Nanobody designs against a DUF3892 domain-containing protein from Cellulomonas

Target sequence: MSIRITHIRLSDGIRDHEHITDVRWTSREDHGEGVSSSAAVVKWIDKEGGRAFVGSNGTEQRVTTVHPAFGTAHLRTCADGSWTDNLLALDEF

Starting nanobody, numbered sequentially along the chain: QVQLQESGGGLVQAGGSLRLSCAASGRTISDYVMGWFRKAPGKEREFVAAITPGSGSTYYADSVKGRFAFSRDNAKNTVYLQMNSLKPEDTAVYYCVASDSSLVRLYNPNSWDYWGQGTQVTVSS

The structures and binding changes described here are a computational model's predictions, not experimental observations.

1. Q: The starting nanobody is the first template. Its CDR3 residue S102 touches A40 and W44 on a target helix and hydrogen-bonds to E48. Is S102Y a predicted upgrade for binding? A: Yes, a large one, and it becomes the template. Y102 lies against target A40, K43, W44 and E48, and its backbone hydrogen-bonds to S36. The ring probably helps by covering more of the helix. Binder T58 and Y59 also pick up target R9.

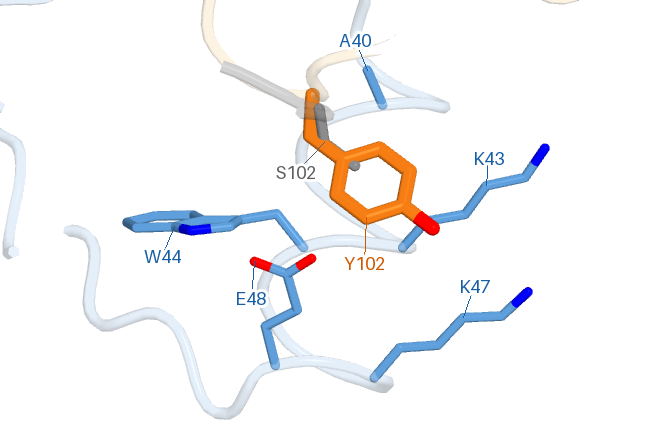
S102Y beside target A40, K43, W44, K47 and E48, with the old side chain gray, the new one orange and target residues blue. In every panel, a dashed line is a polar contact in that particular model; the text counts only contacts that most of the models share.

2. Q: Binder R105, in CDR3, forms a salt bridge with target D30. True or false: with R105L, predicted binding falls below the template's. A: False; it binds about as well in the model, and the template stays. Leucine rests on target W25 and G32, while binder L106 and Y107 gain contacts along E33 and G34. These gains may offset the lost charge pair.

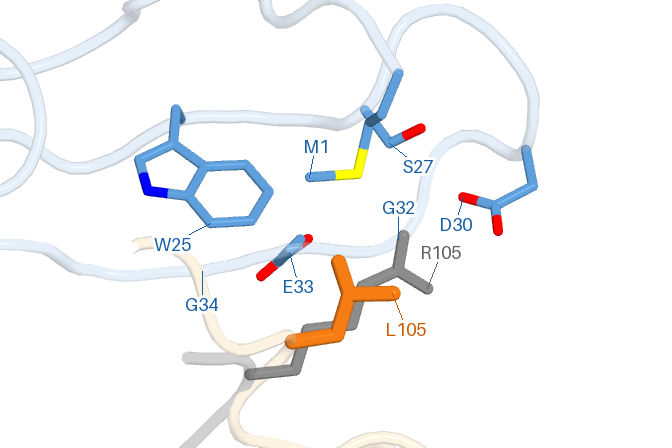
R105L near target W25, S27, D30 and G32.

3. Q: Binder T52, in CDR2, only grazes target D22, and L106, in CDR3, touches V35. Where is T52I/L106F predicted to land relative to the template? A: Above it, and both replacements carry forward. I52 meets target V35, while F106 covers G34 and V35 and makes a backbone-to-backbone hydrogen bond with E33. CDR2's hydrogen bonds to target R9 and D22 also rearrange. Better nonpolar cover of this strand is a plausible cause, though this design cannot divide the credit.

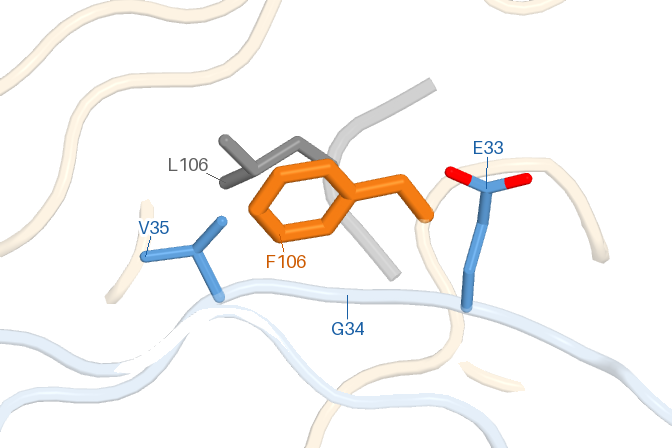
L106F beside target E33, G34 and V35.

4. Q: Binder Y102 spans target A40, K43, W44 and E48. Is the reversion Y102S a predicted upgrade over the template? A: No, it's a downgrade. Serine keeps the backbone bond to target S36, touches W44 and hydrogen-bonds to E48, but leaves A40 and K43 uncovered, which likely explains the drop. Binder R105 also loses a hydrogen bond to target S27.

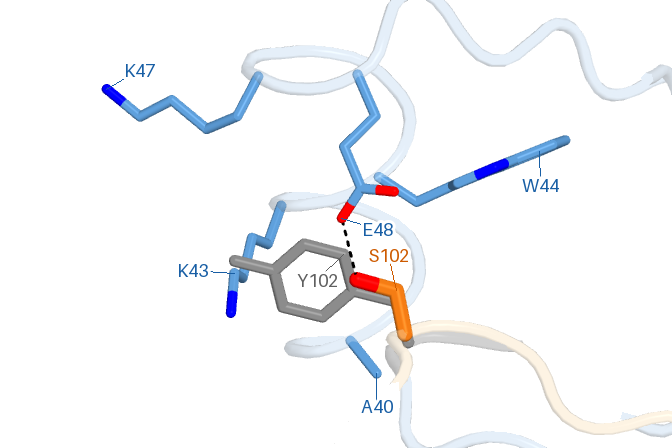
Y102S near target A40, K43, W44 and E48.

5. Q: The template keeps Y102 against the target helix. True or false: with Y102N, the binder is predicted to bind less well. A: False; predicted binding holds level, and tyrosine stays. Asparagine retains the bond to target S36, touches A40 and W44, and hydrogen-bonds to E48. That combination, perhaps aided by new CDR2 contacts with target R9 and R24, seems to make up for the ring.

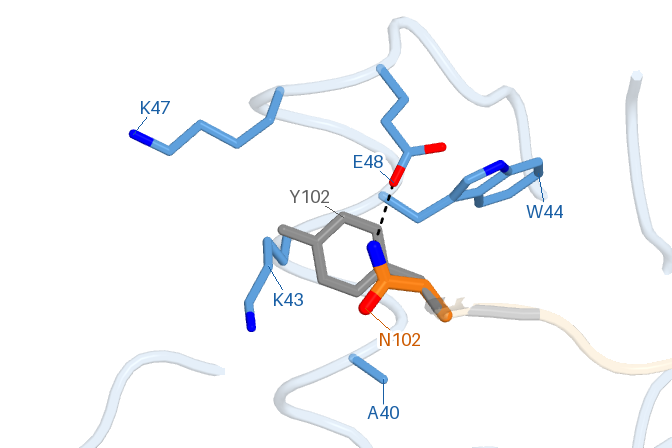
Y102N near target A40, K43, W44 and E48.

6. Q: Y102F removes the hydroxyl from the binder ring that lies on target A40, K43, W44 and E48. Where does it land in the predictions? A: On par with the template. Phenylalanine reproduces all of tyrosine's contacts, suggesting that the hydroxyl adds little.

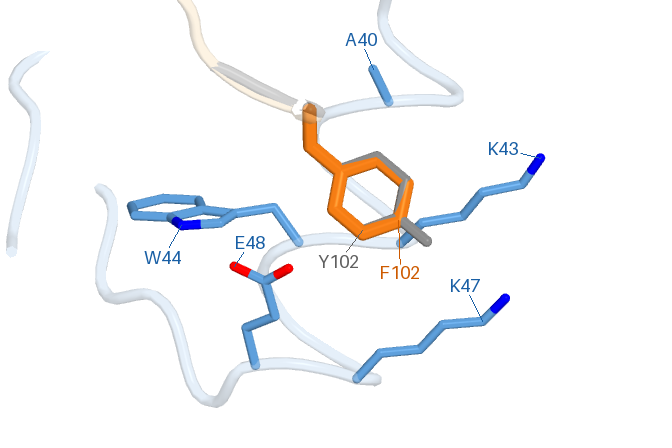
Y102F against target A40, K43, W44 and E48.

7. Q: Binder Y59, in CDR2, hydrogen-bonds to target R9 and touches V35 and F93. Is Y59P a predicted upgrade? A: No, it's a sideways move, so Y59 remains. Proline keeps only the contact with target V35, which implies that the reach to R9 and F93 is dispensable.

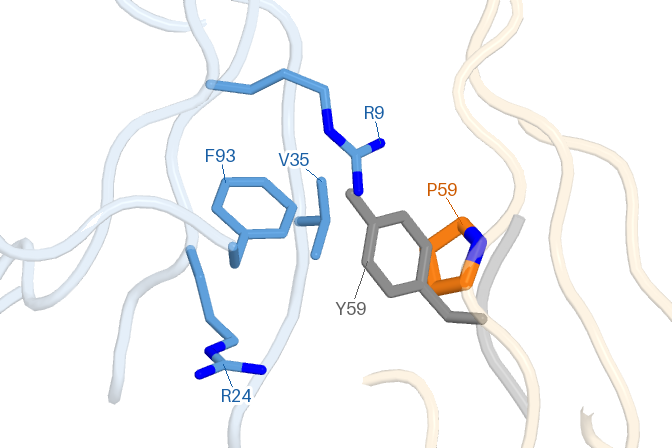
Y59P near target R9, R24, V35 and F93.

8. Q: Binder Y107, in CDR3, leans on target E33. True or false: Y107S weakens predicted binding. A: False; the model rates it about the same, and the template is unchanged. Serine makes no lasting target contact, and binder R105 loosens its hold on target S27 and D30. Position 107 appears peripheral.

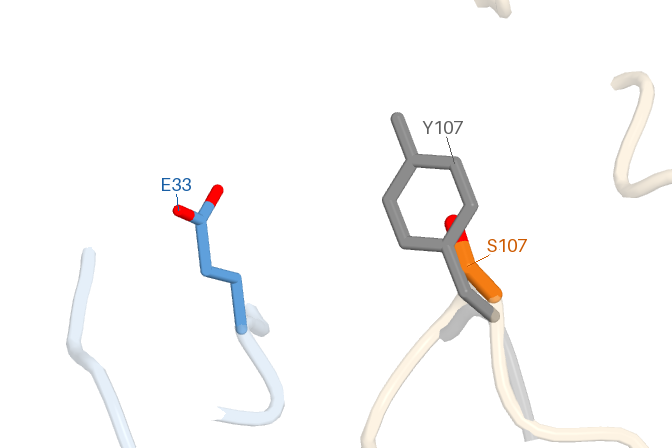
Y107S near target E33.

9. Q: Binder F106 covers target G34 and V35 and shares a backbone hydrogen bond with E33. Where is F106Y predicted to land? A: Below the template. Tyrosine keeps these contacts and adds a hydrogen bond to the backbone of target V35, so the contacts don't explain the loss. Possibly the hydroxyl gives up more in leaving water than that bond repays.

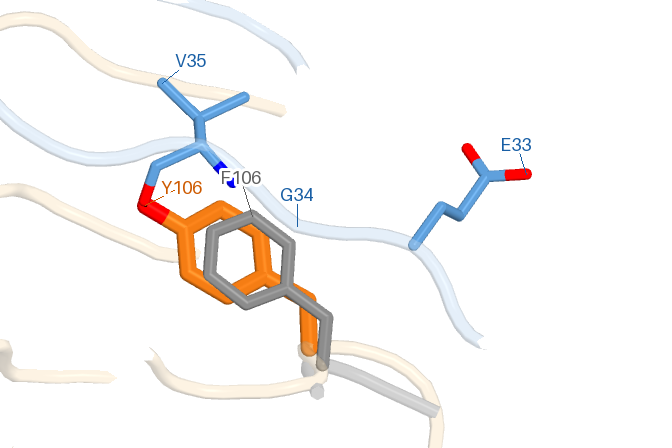
F106Y beside target E33, G34 and V35.

10. Q: Binder R105 now touches target M1, W25, D30 and G32, with a hydrogen bond to S27 and a salt bridge to D30. Is R105M a predicted upgrade? A: No, another sideways move, and arginine stays. Methionine touches only target W25 and G32, as leucine did. Nonpolar contact there can apparently replace arginine's polar bonds.

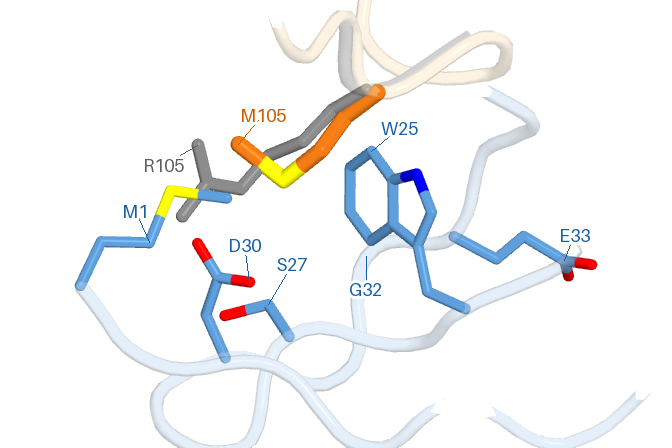
R105M near target W25, S27, D30 and G32.

11. Q: Binder R105 stretches across target W25 and G32 to S27 and D30. True or false: with R105H, the binder is no longer predicted to bind as well. A: True, and by a wide margin. Histidine touches target M1 and W25 alone. Methionine also lacks the salt bridge, so the likelier fault is a short, rigid ring that fits poorly and misses G32.

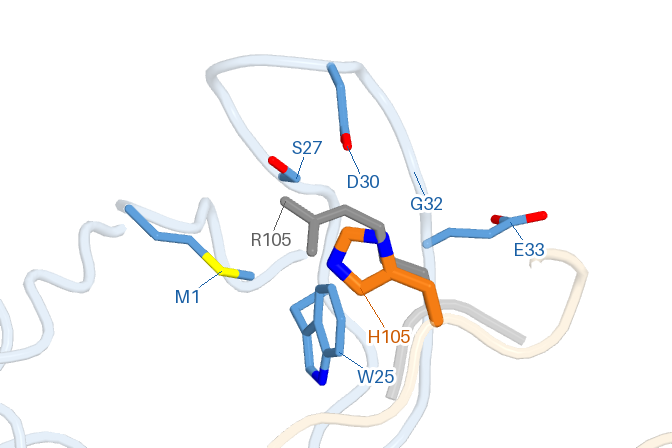
R105H near target M1, W25, D30 and G32.

12. Q: Binder Y102 covers the target helix, and F106 covers the strand at G34 and V35. Where is Y102S/F106I predicted to land? A: Far below the template. Serine keeps only target W44 and E48, isoleucine keeps only V35, and the backbone bonds to S36 and E33 both vanish. Y102S alone costs less, so isoleucine probably adds to the damage, although it is not tested separately.

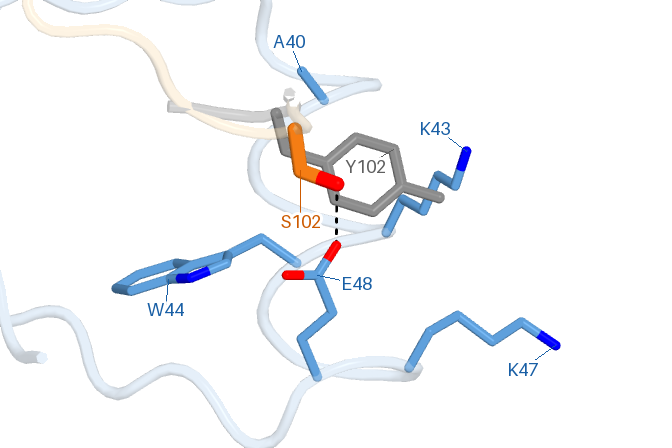
Y102S near target A40, K43, W44 and E48.

13. Q: Binder Y102 reaches along the target helix from A40 to E48. Is Y102P a predicted upgrade? A: No, it's a downgrade. Proline keeps the bond to target S36 and touches A40 and W44, but offers neither an aromatic face nor asparagine's hydrogen bond to E48, which may be why it falls short. Binder R105 also lets go of target S27.

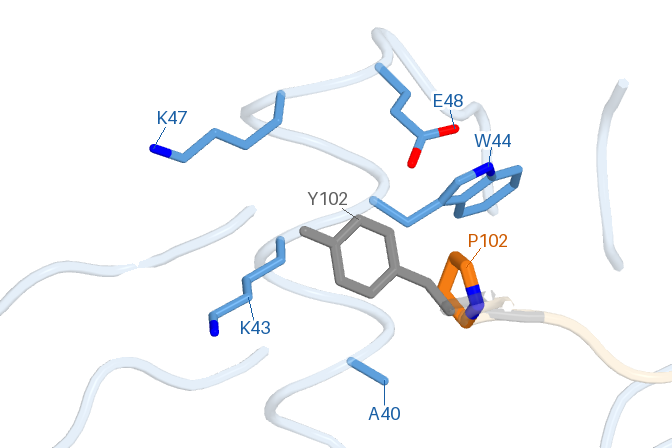
Y102P near target A40, K43, W44 and E48.

14. Q: Binder L103, in CDR3, nestles among target M1, I3, W25 and W44. True or false: L103F lowers predicted binding. A: True, and sharply. Phenylalanine touches the same residues, so its contacts alone give no explanation. The bulkier ring may crowd this hydrophobic pocket and shift the loop, as binder R105's loss of target M1 and S27 hints.

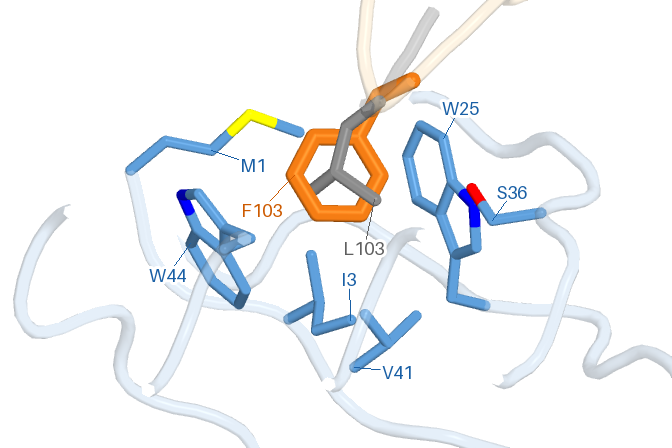
L103F among target M1, I3, W25 and W44.

15. Q: Binder R105 lies along target M1, W25 and G32 and bonds to S27 and D30. Where is R105K predicted to land? A: Above the template, which it replaces. Lysine keeps the packing and the salt bridge to target D30 but drops the S27 bond, while binder Y59 gains packing with target R9. The contacts don't settle the cause, though lysine's slimmer tip may fit more easily.

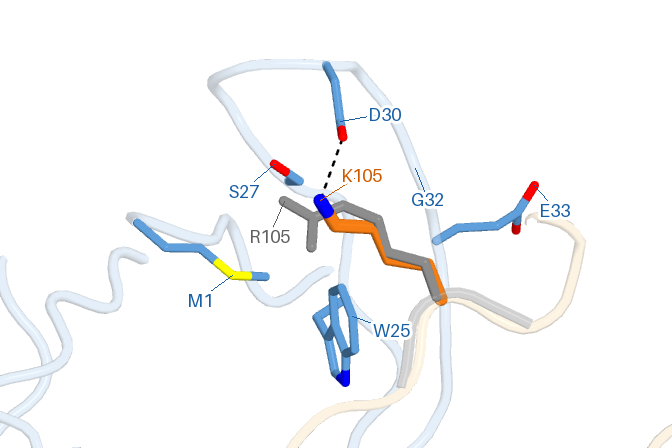
R105K near target M1, W25, S27, D30 and G32.

16. Q: Binder L103 fills the target pocket between W25 and W44, and K105 pairs with target D30. Is L103W/K105L a predicted upgrade? A: No, it's a steep downgrade, and the model cannot place the binder reliably. Leucine at 105 is tolerated in design 2 and a ring at 103 costs heavily in design 14, so the oversized tryptophan is the main suspect, though neither replacement is isolated here.

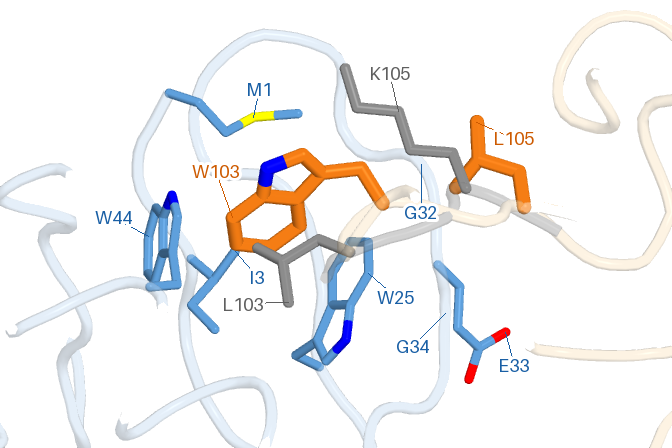
L103W/K105L near target M1, I3, W25, G32 and W44.

17. Q: Binder L103 contacts target M1, I3, W25 and W44, while its neighbor V104 just brushes W25, E33 and G34. True or false: L103G/V104R weakens predicted binding. A: True, greatly, and no dependable binding arrangement emerges. Glycine would leave the pocket empty, and arginine would bring bulk and charge next to it. Either or both could be responsible.

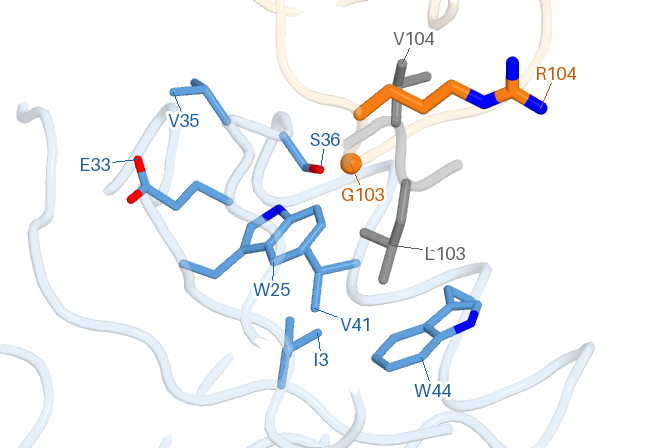
L103G/V104R near target I3, W25, E33, V35 and W44.

18. Q: Binder F106 lies over target G34 and V35, its backbone bonded to E33. Where is the reversion F106L predicted to land? A: Below the template. Leucine keeps target E33 and V35 but loses G34, and binder K105 loses target M1. A flat ring probably suits the surface that glycine leaves open, which supports a role for F106 in design 3's gain.

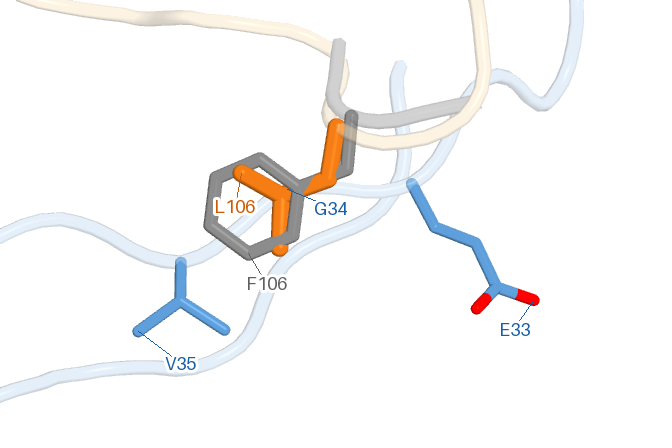
F106L beside target E33, G34 and V35.

The best design overall is design 15, which carries T52I/S102Y/R105K/L106F. It has a confidently modelled interface and is predicted to bind far better than the starting nanobody.

Final sequence: QVQLQESGGGLVQAGGSLRLSCAASGRTISDYVMGWFRKAPGKEREFVAAIIPGSGSTYYADSVKGRFAFSRDNAKNTVYLQMNSLKPEDTAVYYCVASDSYLVKFYNPNSWDYWGQGTQVTVSS

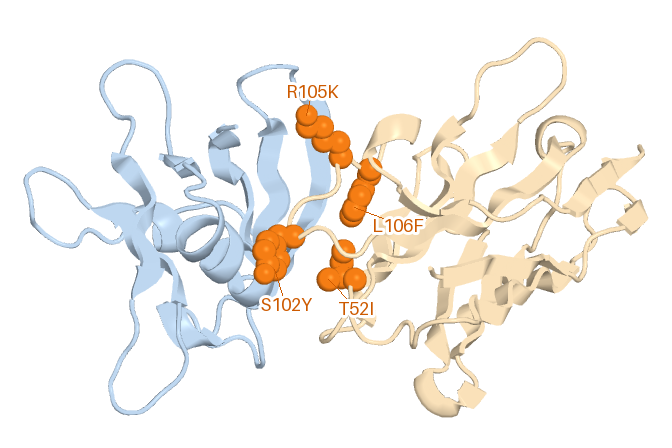
The final complex, with the target pale blue, the binder pale orange and side chains that differ from the start as orange spheres.

The predictions favor a binder whose CDR3 carries the interface. Position 103 wants leucine in the target's M1, I3, W25 and W44 pocket; every design that replaces it fares far worse. Position 102 is best served by tyrosine or phenylalanine against the target helix, or by asparagine bonded to E48, rather than serine or proline. Position 105 favors a flexible chain across target W25 and G32, ideally lysine reaching D30; leucine and methionine match arginine, but histidine should be avoided. Position 106 prefers phenylalanine over target G34 and V35, with tyrosine and leucine both predicted to be weaker.

In CDR2, binder I52 touches target V35, and S55 and S57 hydrogen-bond to D22, though none is tested alone. Binder positions 59 and 107 each tolerate losing their ring. Throughout, the predictions seem to reward close-fitting side chains more than extra hydrogen bonds or sheer bulk.